# Designing a minibinder for a fungal kinase domain protein

The target is a fungal-type protein kinase domain-containing protein from Agaricales.

Target sequence: MLFTFRRREVPWEVVDSKSVHPVPMYYEDEDIDIVTVAEADTCGTYVFDVKNWKRGNELRNAVLFAQKQLLKNVSNNGYNVLLLESWQLTVLRRGKHHRVEVRYNGRPARAVGKQPSRRPPPFIGVLGGDPQTA

Starting binder sequence: NEDELEITAAQGGPDGDEPLYVDIELPPSEDFSSPDYRVIVRFEFPPLTSEQLRELAAELEAAEAEGAQAIIQAADDFQRRL

Predicted starting complex, target first:
Amino acid sequence: MLFTFRRREVPWEVVDSKSVHPVPMYYEDEDIDIVTVAEADTCGTYVFDVKNWKRGNELRNAVLFAQKQLLKNVSNNGYNVLLLESWQLTVLRRGKHHRVEVRYNGRPARAVGKQPSRRPPPFIGVLGGDPQTA
Amino acid sequence: NEDELEITAAQGGPDGDEPLYVDIELPPSEDFSSPDYRVIVRFEFPPLTSEQLRELAAELEAAEAEGAQAIIQAADDFQRRL
Repeated sequence: MLFTFRRREVPWEVVDSKSVHPVPMYYEDEDIDIVTVAEADTCGTYVFDVKNWKRGNELRNAVLFAQKQLLKNVSNNGYNVLLLESWQLTVLRRGKHHRVEVRYNGRPARAVGKQPSRRPPPFIGVLGGDPQTA
Repeated sequence: NEDELEITAAQGGPDGDEPLYVDIELPPSEDFSSPDYRVIVRFEFPPLTSEQLRELAAELEAAEAEGAQAIIQAADDFQRRL
């Protein structure tokens, strides 16, 4: 079964949210050569149903995944960077179930020459946690 | 069918005037492979006609054989054409 219509679920309760304004990801004085800029911004929405909600890196990991997935999506059209990245994160609860929704945005572009290092999502530190303890 | 990707569509809002959500559940991956998570890529479409829904379903079904990234690309391409 590839395509299924579902009836509307019981509403989720919003228990937290954070938003980050668009942030330039590359400065003019960096050694990066942008040769193509997409005509429009792109947005991806990524939903994480969390079975065992624990205070940890769940939120940070969700935003990191969203950035990685959106970059992968635009690579299929020949783009390799996102300009002016922004994201919105919402934590939802329904009984004992938790959901994290991330909306990630950016302007796809193609950079040539030395590949820029992947940059973390802007302001990722506002989500707290320790991404690297092991 | 454990190998089949699950794609769902749900009408938003009580009156059907809100976005149509199309959810594509990703298989577990090494990058986000915790058993504690289900990962879903969500597309928000405006209300679609029956013909547009049939076209979308056909394009997603055609992409299924190529895997989750192809399905995501097909949904994205369809959205950009609206």

All structures, and all verdicts on whether binding rises, falls or holds, are computed rather than measured.

## The binder's second strand and second helix

The first candidate is D36E+Y37S. The binder's loop residue D36 hydrogen-bonds to target N52 and the backbone of K51, while Y37, on the second strand, rests against target V50 and E58. The pair is predicted to be harmless, and the starting binder remains the working design. E36 lies against K51 without those hydrogen bonds, and S37 only grazes the target, which suggests that neither original side chain is essential.

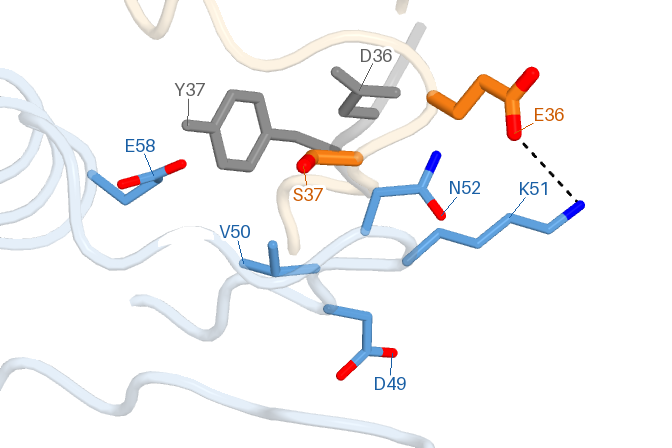
D36E+Y37S near target V50, K51, N52 and E58, with old side chains gray, new ones orange and target residues blue. Each close-up shows one of several predicted models, with close polar atoms joined by dashes; some don't hold up in repeat predictions, and the text doesn't count them.

Q69D+D76P alters the second helix, where binder Q69 hydrogen-bonds to the target's own Q69 and touches its K72, and binder D76 has no lasting contact. The candidate is predicted to impair binding and is dropped. D69 trades the hydrogen bond for a salt bridge to K72, while P76 stays off the target. Either that trade or a proline disturbing the helix could be responsible.

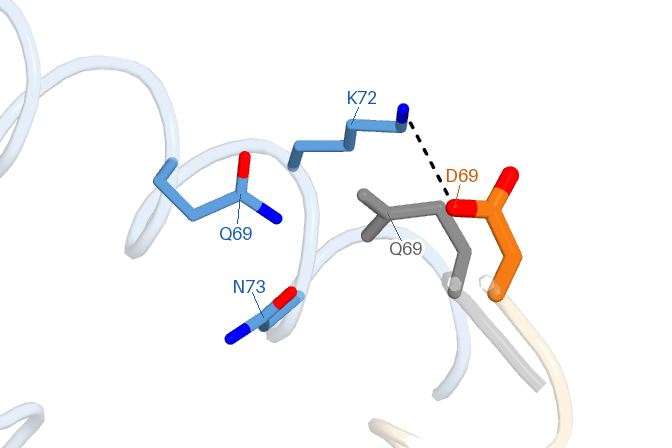
Q69D with target Q69, K72 and N73.

In V41T+I72Q, the second-strand valine sits against target Y46, and the helical isoleucine brushes target Q69 and N73. Together the replacements are predicted to be harmful. T41 still meets Y46, and Q72 hydrogen-bonds to target Q69, but binder Q69 loses its bond to that residue, and binder A9 and L53 leave target F5. Added polarity may be unwelcome at either position.

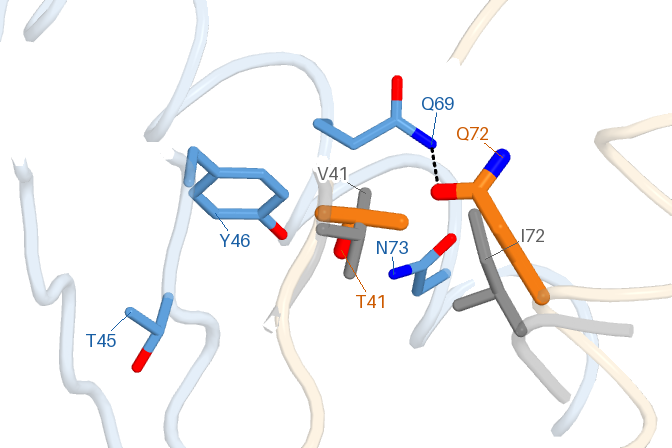
V41T+I72Q with target T45, Y46, Q69 and N73.

I72R changes only the isoleucine beside target Q69 and N73. It is predicted to diminish binding. No reliable bound arrangement emerges, so contacts cannot explain the result, though a long, charged side chain may fit this part of the helix poorly.

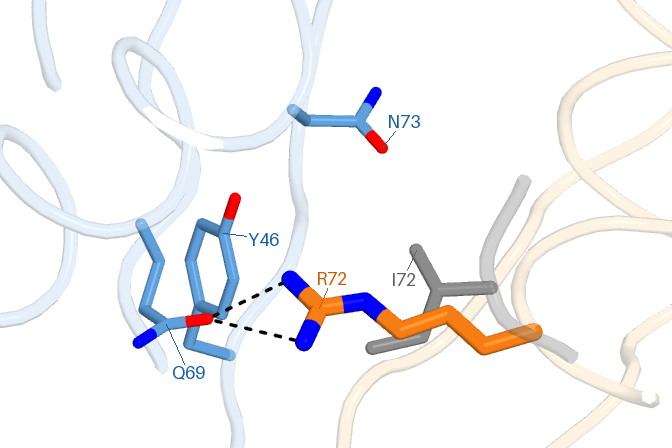
I72R with target Y46, Q69 and N73.

## The binder's N-terminal loop

E4R+I7V replaces a glutamate with no regular partner and an isoleucine that touches target F3 and makes backbone hydrogen bonds with target L2 and T4. The pair is predicted to improve binding and enters the working design. V7 keeps those contacts and adds target M1, which R4 also grazes. A better fit against the target's N-terminus is plausible, but neither replacement can be credited alone.

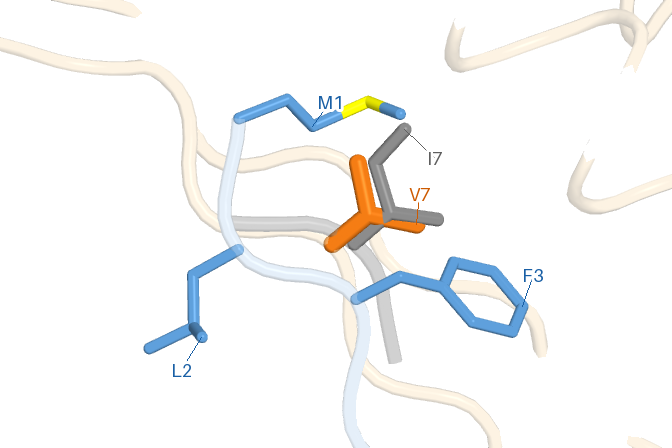
I7V with target M1, L2 and F3.

Next is L5E, at a loop leucine whose backbone hydrogen-bonds to target L2. It is predicted to boost binding and is carried forward. E5 has no consistent contact, but the binder shifts: its V7 releases target M1, L2 and F3, its L20 settles against target F5 and R7, and its Y21 pairs with the backbone of target R6. Losing the hydrophobic leucine may loosen the loop and let the binder's first strand engage this segment.

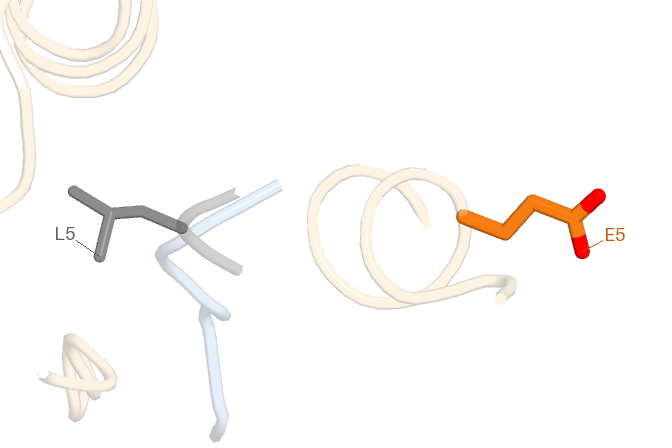
L5E with the old binder laid onto the new pose and no target residue near enough to draw.

A10E puts an acid at a loop position with no persistent target contact. It is predicted to leave binding unchanged and is not kept. E10 only skims target R7, apparently too loosely for the opposite charges to form a useful salt bridge.

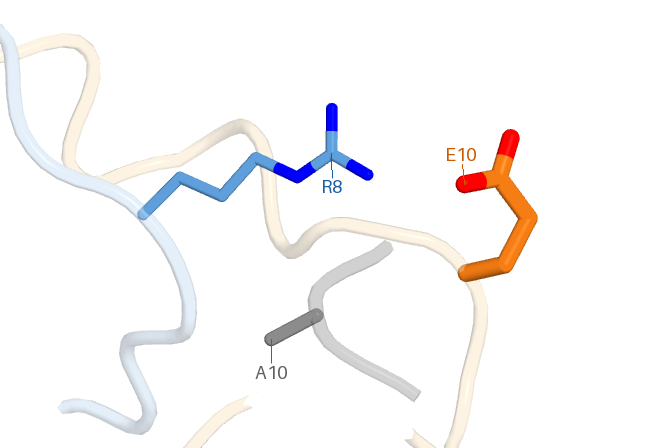
A10E near target R8, with the old binder superimposed on the new pose.

E6D shortens the loop glutamate that forms a salt bridge with target R6. The replacement is predicted to be harmless, and the working design retains E6. D6 gives up the bridge and lightly touches target T4 and F5, so this charge pair seems to contribute little.

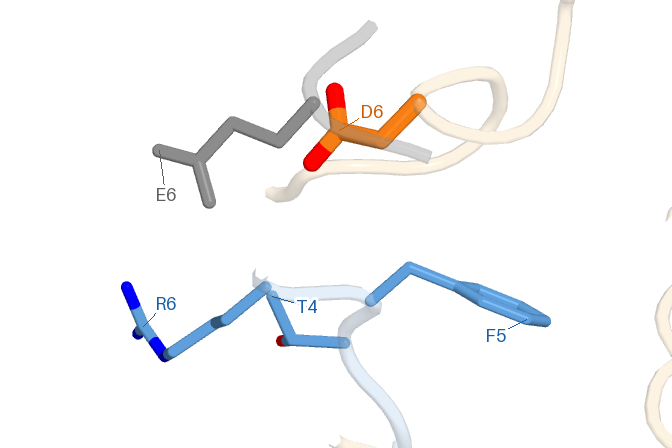
E6D with target T4, F5 and R6.

## The binder's helices and first strand

G67Y adds an aromatic ring to a loop glycine that just reaches target L2, shortly before the second helix. It is predicted to impair binding severely. Y67 lies against L2, but binder I71 loses both L2 and F3 of the target, and the hydrogen bond between the two Q69 residues disappears. The ring may crowd out I71, or the loop may need a backbone shape that glycine adopts most easily.

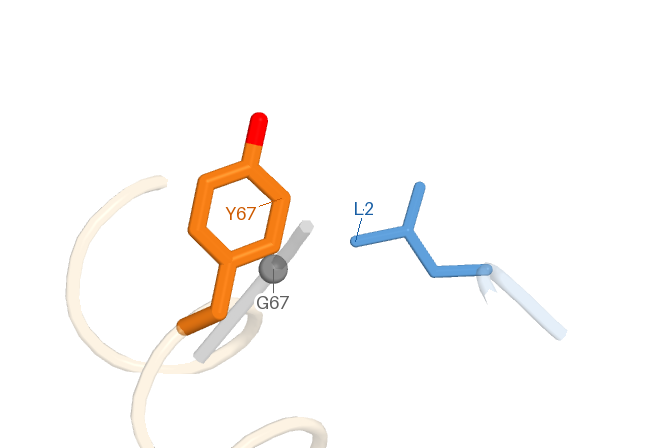
G67Y beside target L2, with the old binder laid onto the new pose.

L53F enlarges a first-helix leucine that rests on target F5. The predicted effect is neutral, so leucine stays. F53 meets the same ring, suggesting that this spot accepts either hydrophobic side chain without rewarding extra size.

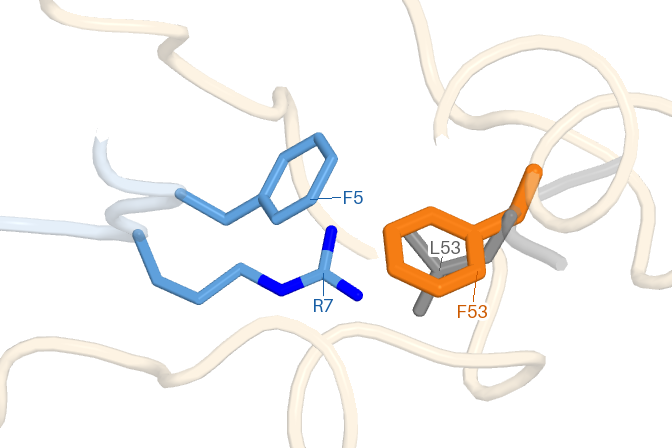
L53F with target F5 and R7.

D76A+R80Y lies near the end of the second helix, where D76 has no stable partner and R80 only brushes target N77. The pair is predicted to be harmless and is set aside. A76 remains out of contact and Y80 grazes target E39, so both probably lie too far out to matter much.

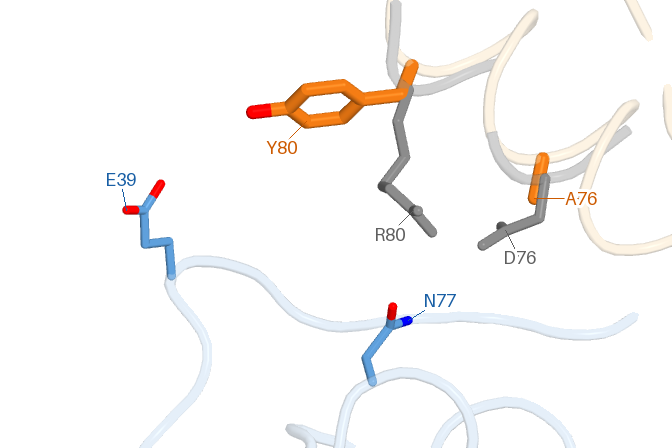
D76A+R80Y with target E39 and N77.

On the first strand, V22H replaces a valine that sits against target F5. It is predicted to be very harmful. H22 touches target F3 and F5 and hydrogen-bonds to the backbone of T4, while binder A57 loses F5. The added contacts probably cannot repay the cost of fitting a larger, polar ring into a hydrophobic cluster.

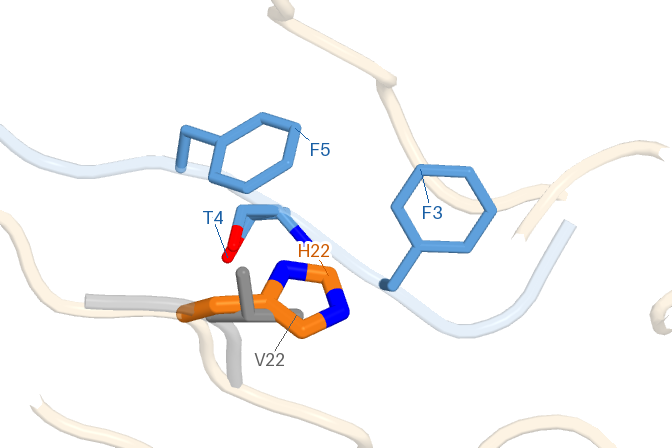
V22H with target F3, T4 and F5.

I71Y+I72L changes neighbors on the second helix: I71 packs against target L2 and F3, and I72 skims target Q69 and N73. The candidate is predicted to diminish binding sharply. Y71 holds only F3, and L72 grazes target Q69. Binder E64 loses its hydrogen bond to L2 and its contact with F3, and the bond between the Q69 residues breaks. The bulky tyrosine may pry this region apart, although a contribution from I72L cannot be excluded.

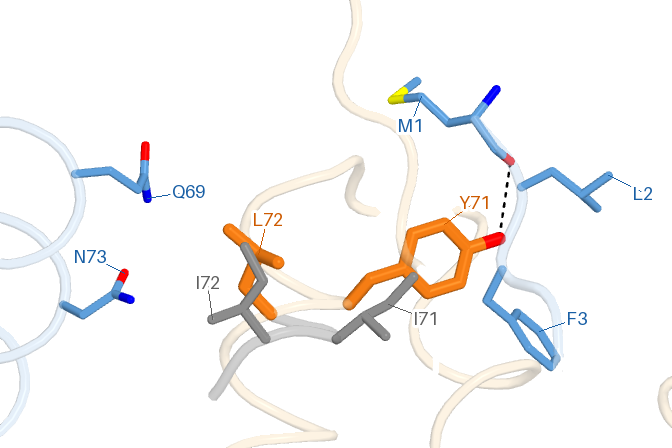
I71Y+I72L with target M1, L2, F3, Q69 and N73.

## The binder's strands and their connecting loop

D31P replaces a loop aspartate that leans on target K68 and forms a salt bridge with it. It is predicted to improve binding greatly and joins the working design. P31 rests on target N61, neighboring binder F32 gains target A62, and binder E64 adds packing against target L2. Proline restricts the backbone and may hold the loop in a shape that seats F32 on the target helix, outweighing the lost bridge.

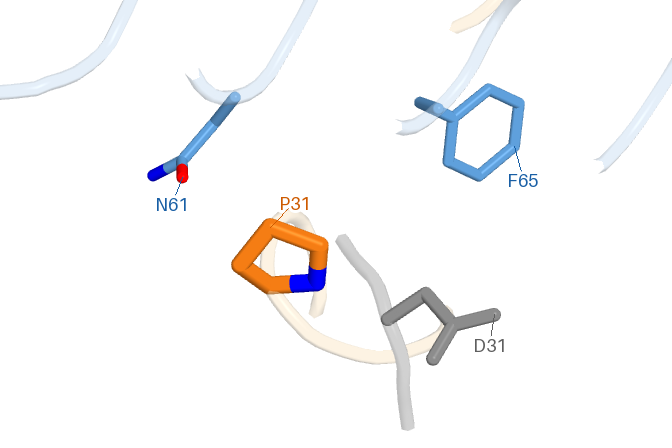
D31P near target N61 and F65, with the old binder overlaid on the new pose.

Y21S removes a first-strand ring that lies along target R6, at a position whose backbone also pairs with R6. It is predicted to be harmless, and the working design keeps tyrosine. S21 preserves the pairing and adds a hydrogen bond to the R6 backbone. The ring seems dispensable, or the new bond may compensate for it.

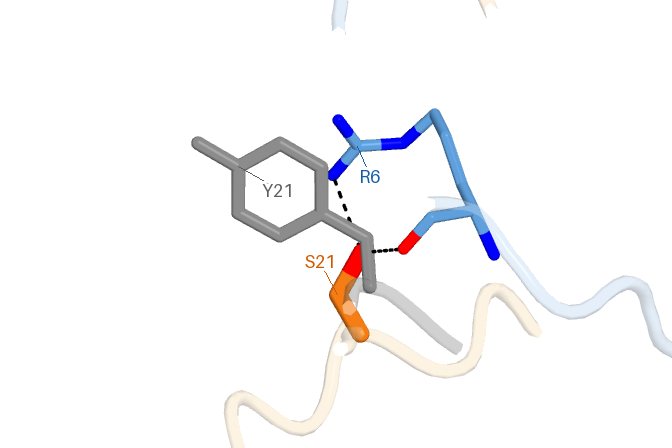
Y21S beside target R6.

Y37K+Q69Y changes the strand tyrosine that touches target V50 and E58, along with the helical glutamine that bonds to target Q69 and touches K72. The pair is predicted to impair binding. K37 keeps V50 and forms a salt bridge with E58, but binder D36 lets go of target N52. Y69 keeps K72 without the hydrogen bond. Since position 37 tolerates serine in an earlier candidate, Q69Y is the likelier cause, though it is not isolated.

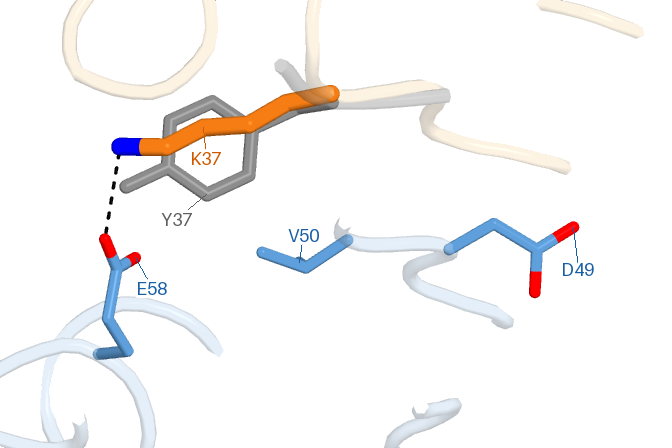
Y37K with target D49, V50 and E58.

E25I alters a first-strand residue whose backbone hydrogen-bonds to target L2. Binding is predicted to hold steady, and the replacement is not adopted. I25 makes the same bond, as expected for a contact that does not use the side chain.

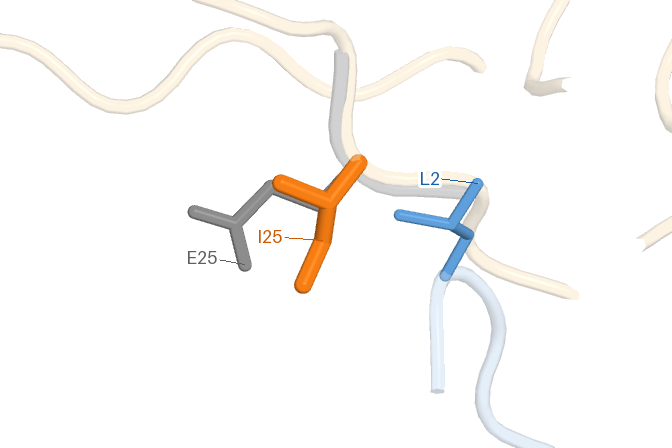
E25I beside target L2.

## The edges of the interface

E5F places an aromatic ring in the N-terminal loop, where E5 now lightly touches target R8. It is predicted to be harmful. The new phenylalanine finds no lasting partner and the binder shifts: its V7 returns to target F3, while its Y21 and D23 lose backbone bonds to target R6 and T4. As with leucine, a hydrophobic residue here seems to favor the loop's contacts at the expense of the first strand's.

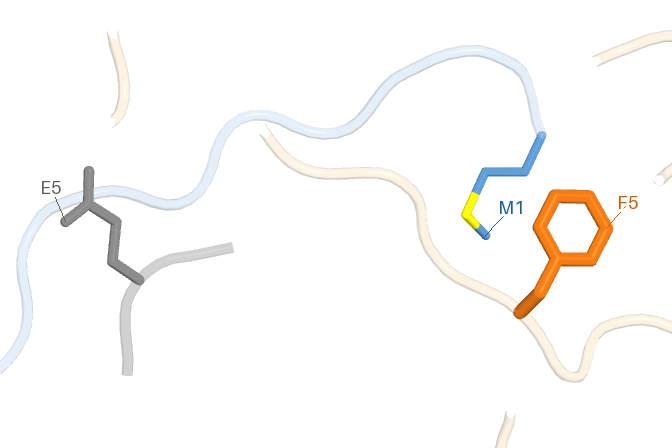
E5F near target M1, with the old binder laid onto the new pose.

R80H replaces the second-helix arginine that grazes target N77. It is predicted to make no real difference and is left out. H80 has no regular contact, consistent with a peripheral position.

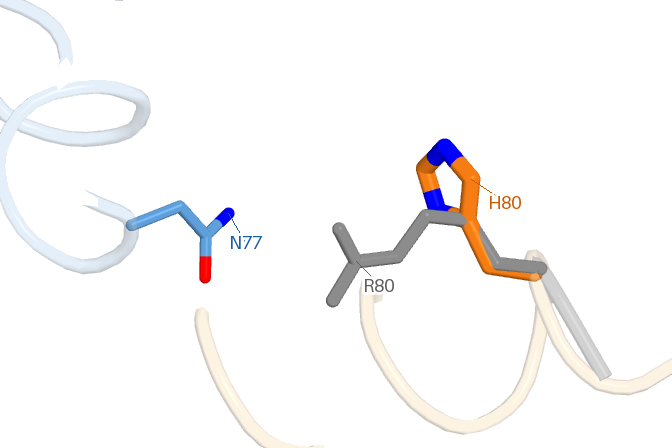
R80H with target N77.

## The whole interface

The best design carries E4R+L5E+I7V+D31P. Its interface is modelled with confidence, and it is predicted to bind far better than the starting binder.

Final binder sequence: NEDREEVTAAQGGPDGDEPLYVDIELPPSEPFSSPDYRVIVRFEFPPLTSEQLRELAAELEAAEAEGAQAIIQAADDFQRRL

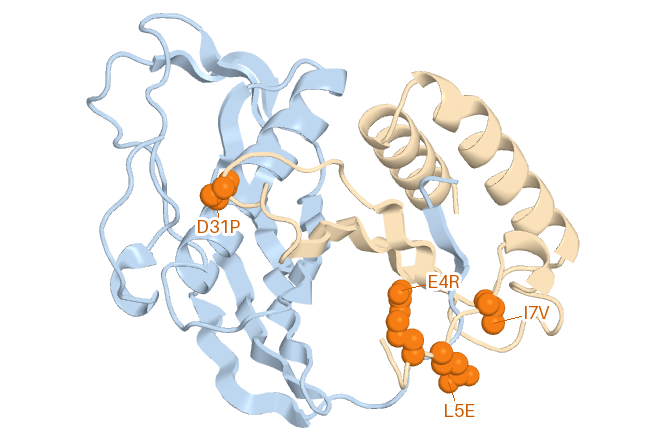
The final complex, with the target pale blue, the binder pale orange and side chains that differ from the start as orange spheres.

The predictions favor a binder that pairs backbone to backbone with two stretches of the target. Binder Y21, D23 and E25 follow target R6, T4 and L2, while binder D36, R38, I40 and R42 follow target K51, D49, V47 and T45. Side chains can vary at binder positions 21 and 25, where the pairing survives replacement. Glutamate at binder position 5 is preferred to leucine or phenylalanine, apparently because it supports the first strand's pairing.

Hydrophobic packing surrounds these strands. Target L2, F3 and F5 meet a cluster that includes binder L20, L53, L56, A57, L60 and I71. Position 53 accepts phenylalanine, but the models favor keeping a compact valine at 22, glycine at 67 and the isoleucines at 71 and 72. Target F48 and F65 meet the aromatic F32 and aliphatic V39 of the binder, with proline strongly preferred to aspartate at 31. Binder V41, against target Y46, and binder Q69, bonded to its namesake, also look worth keeping, though both are changed only in pairs.

The predictions argue against histidine at binder position 22, arginine at 72 and bulky rings around 67 and 71. They offer little reward for changes at 6, 10 or 80, and a new salt bridge is no assurance of progress. Above all, they favor side chains that preserve strand pairing and fit the target's hydrophobic patches without crowding them.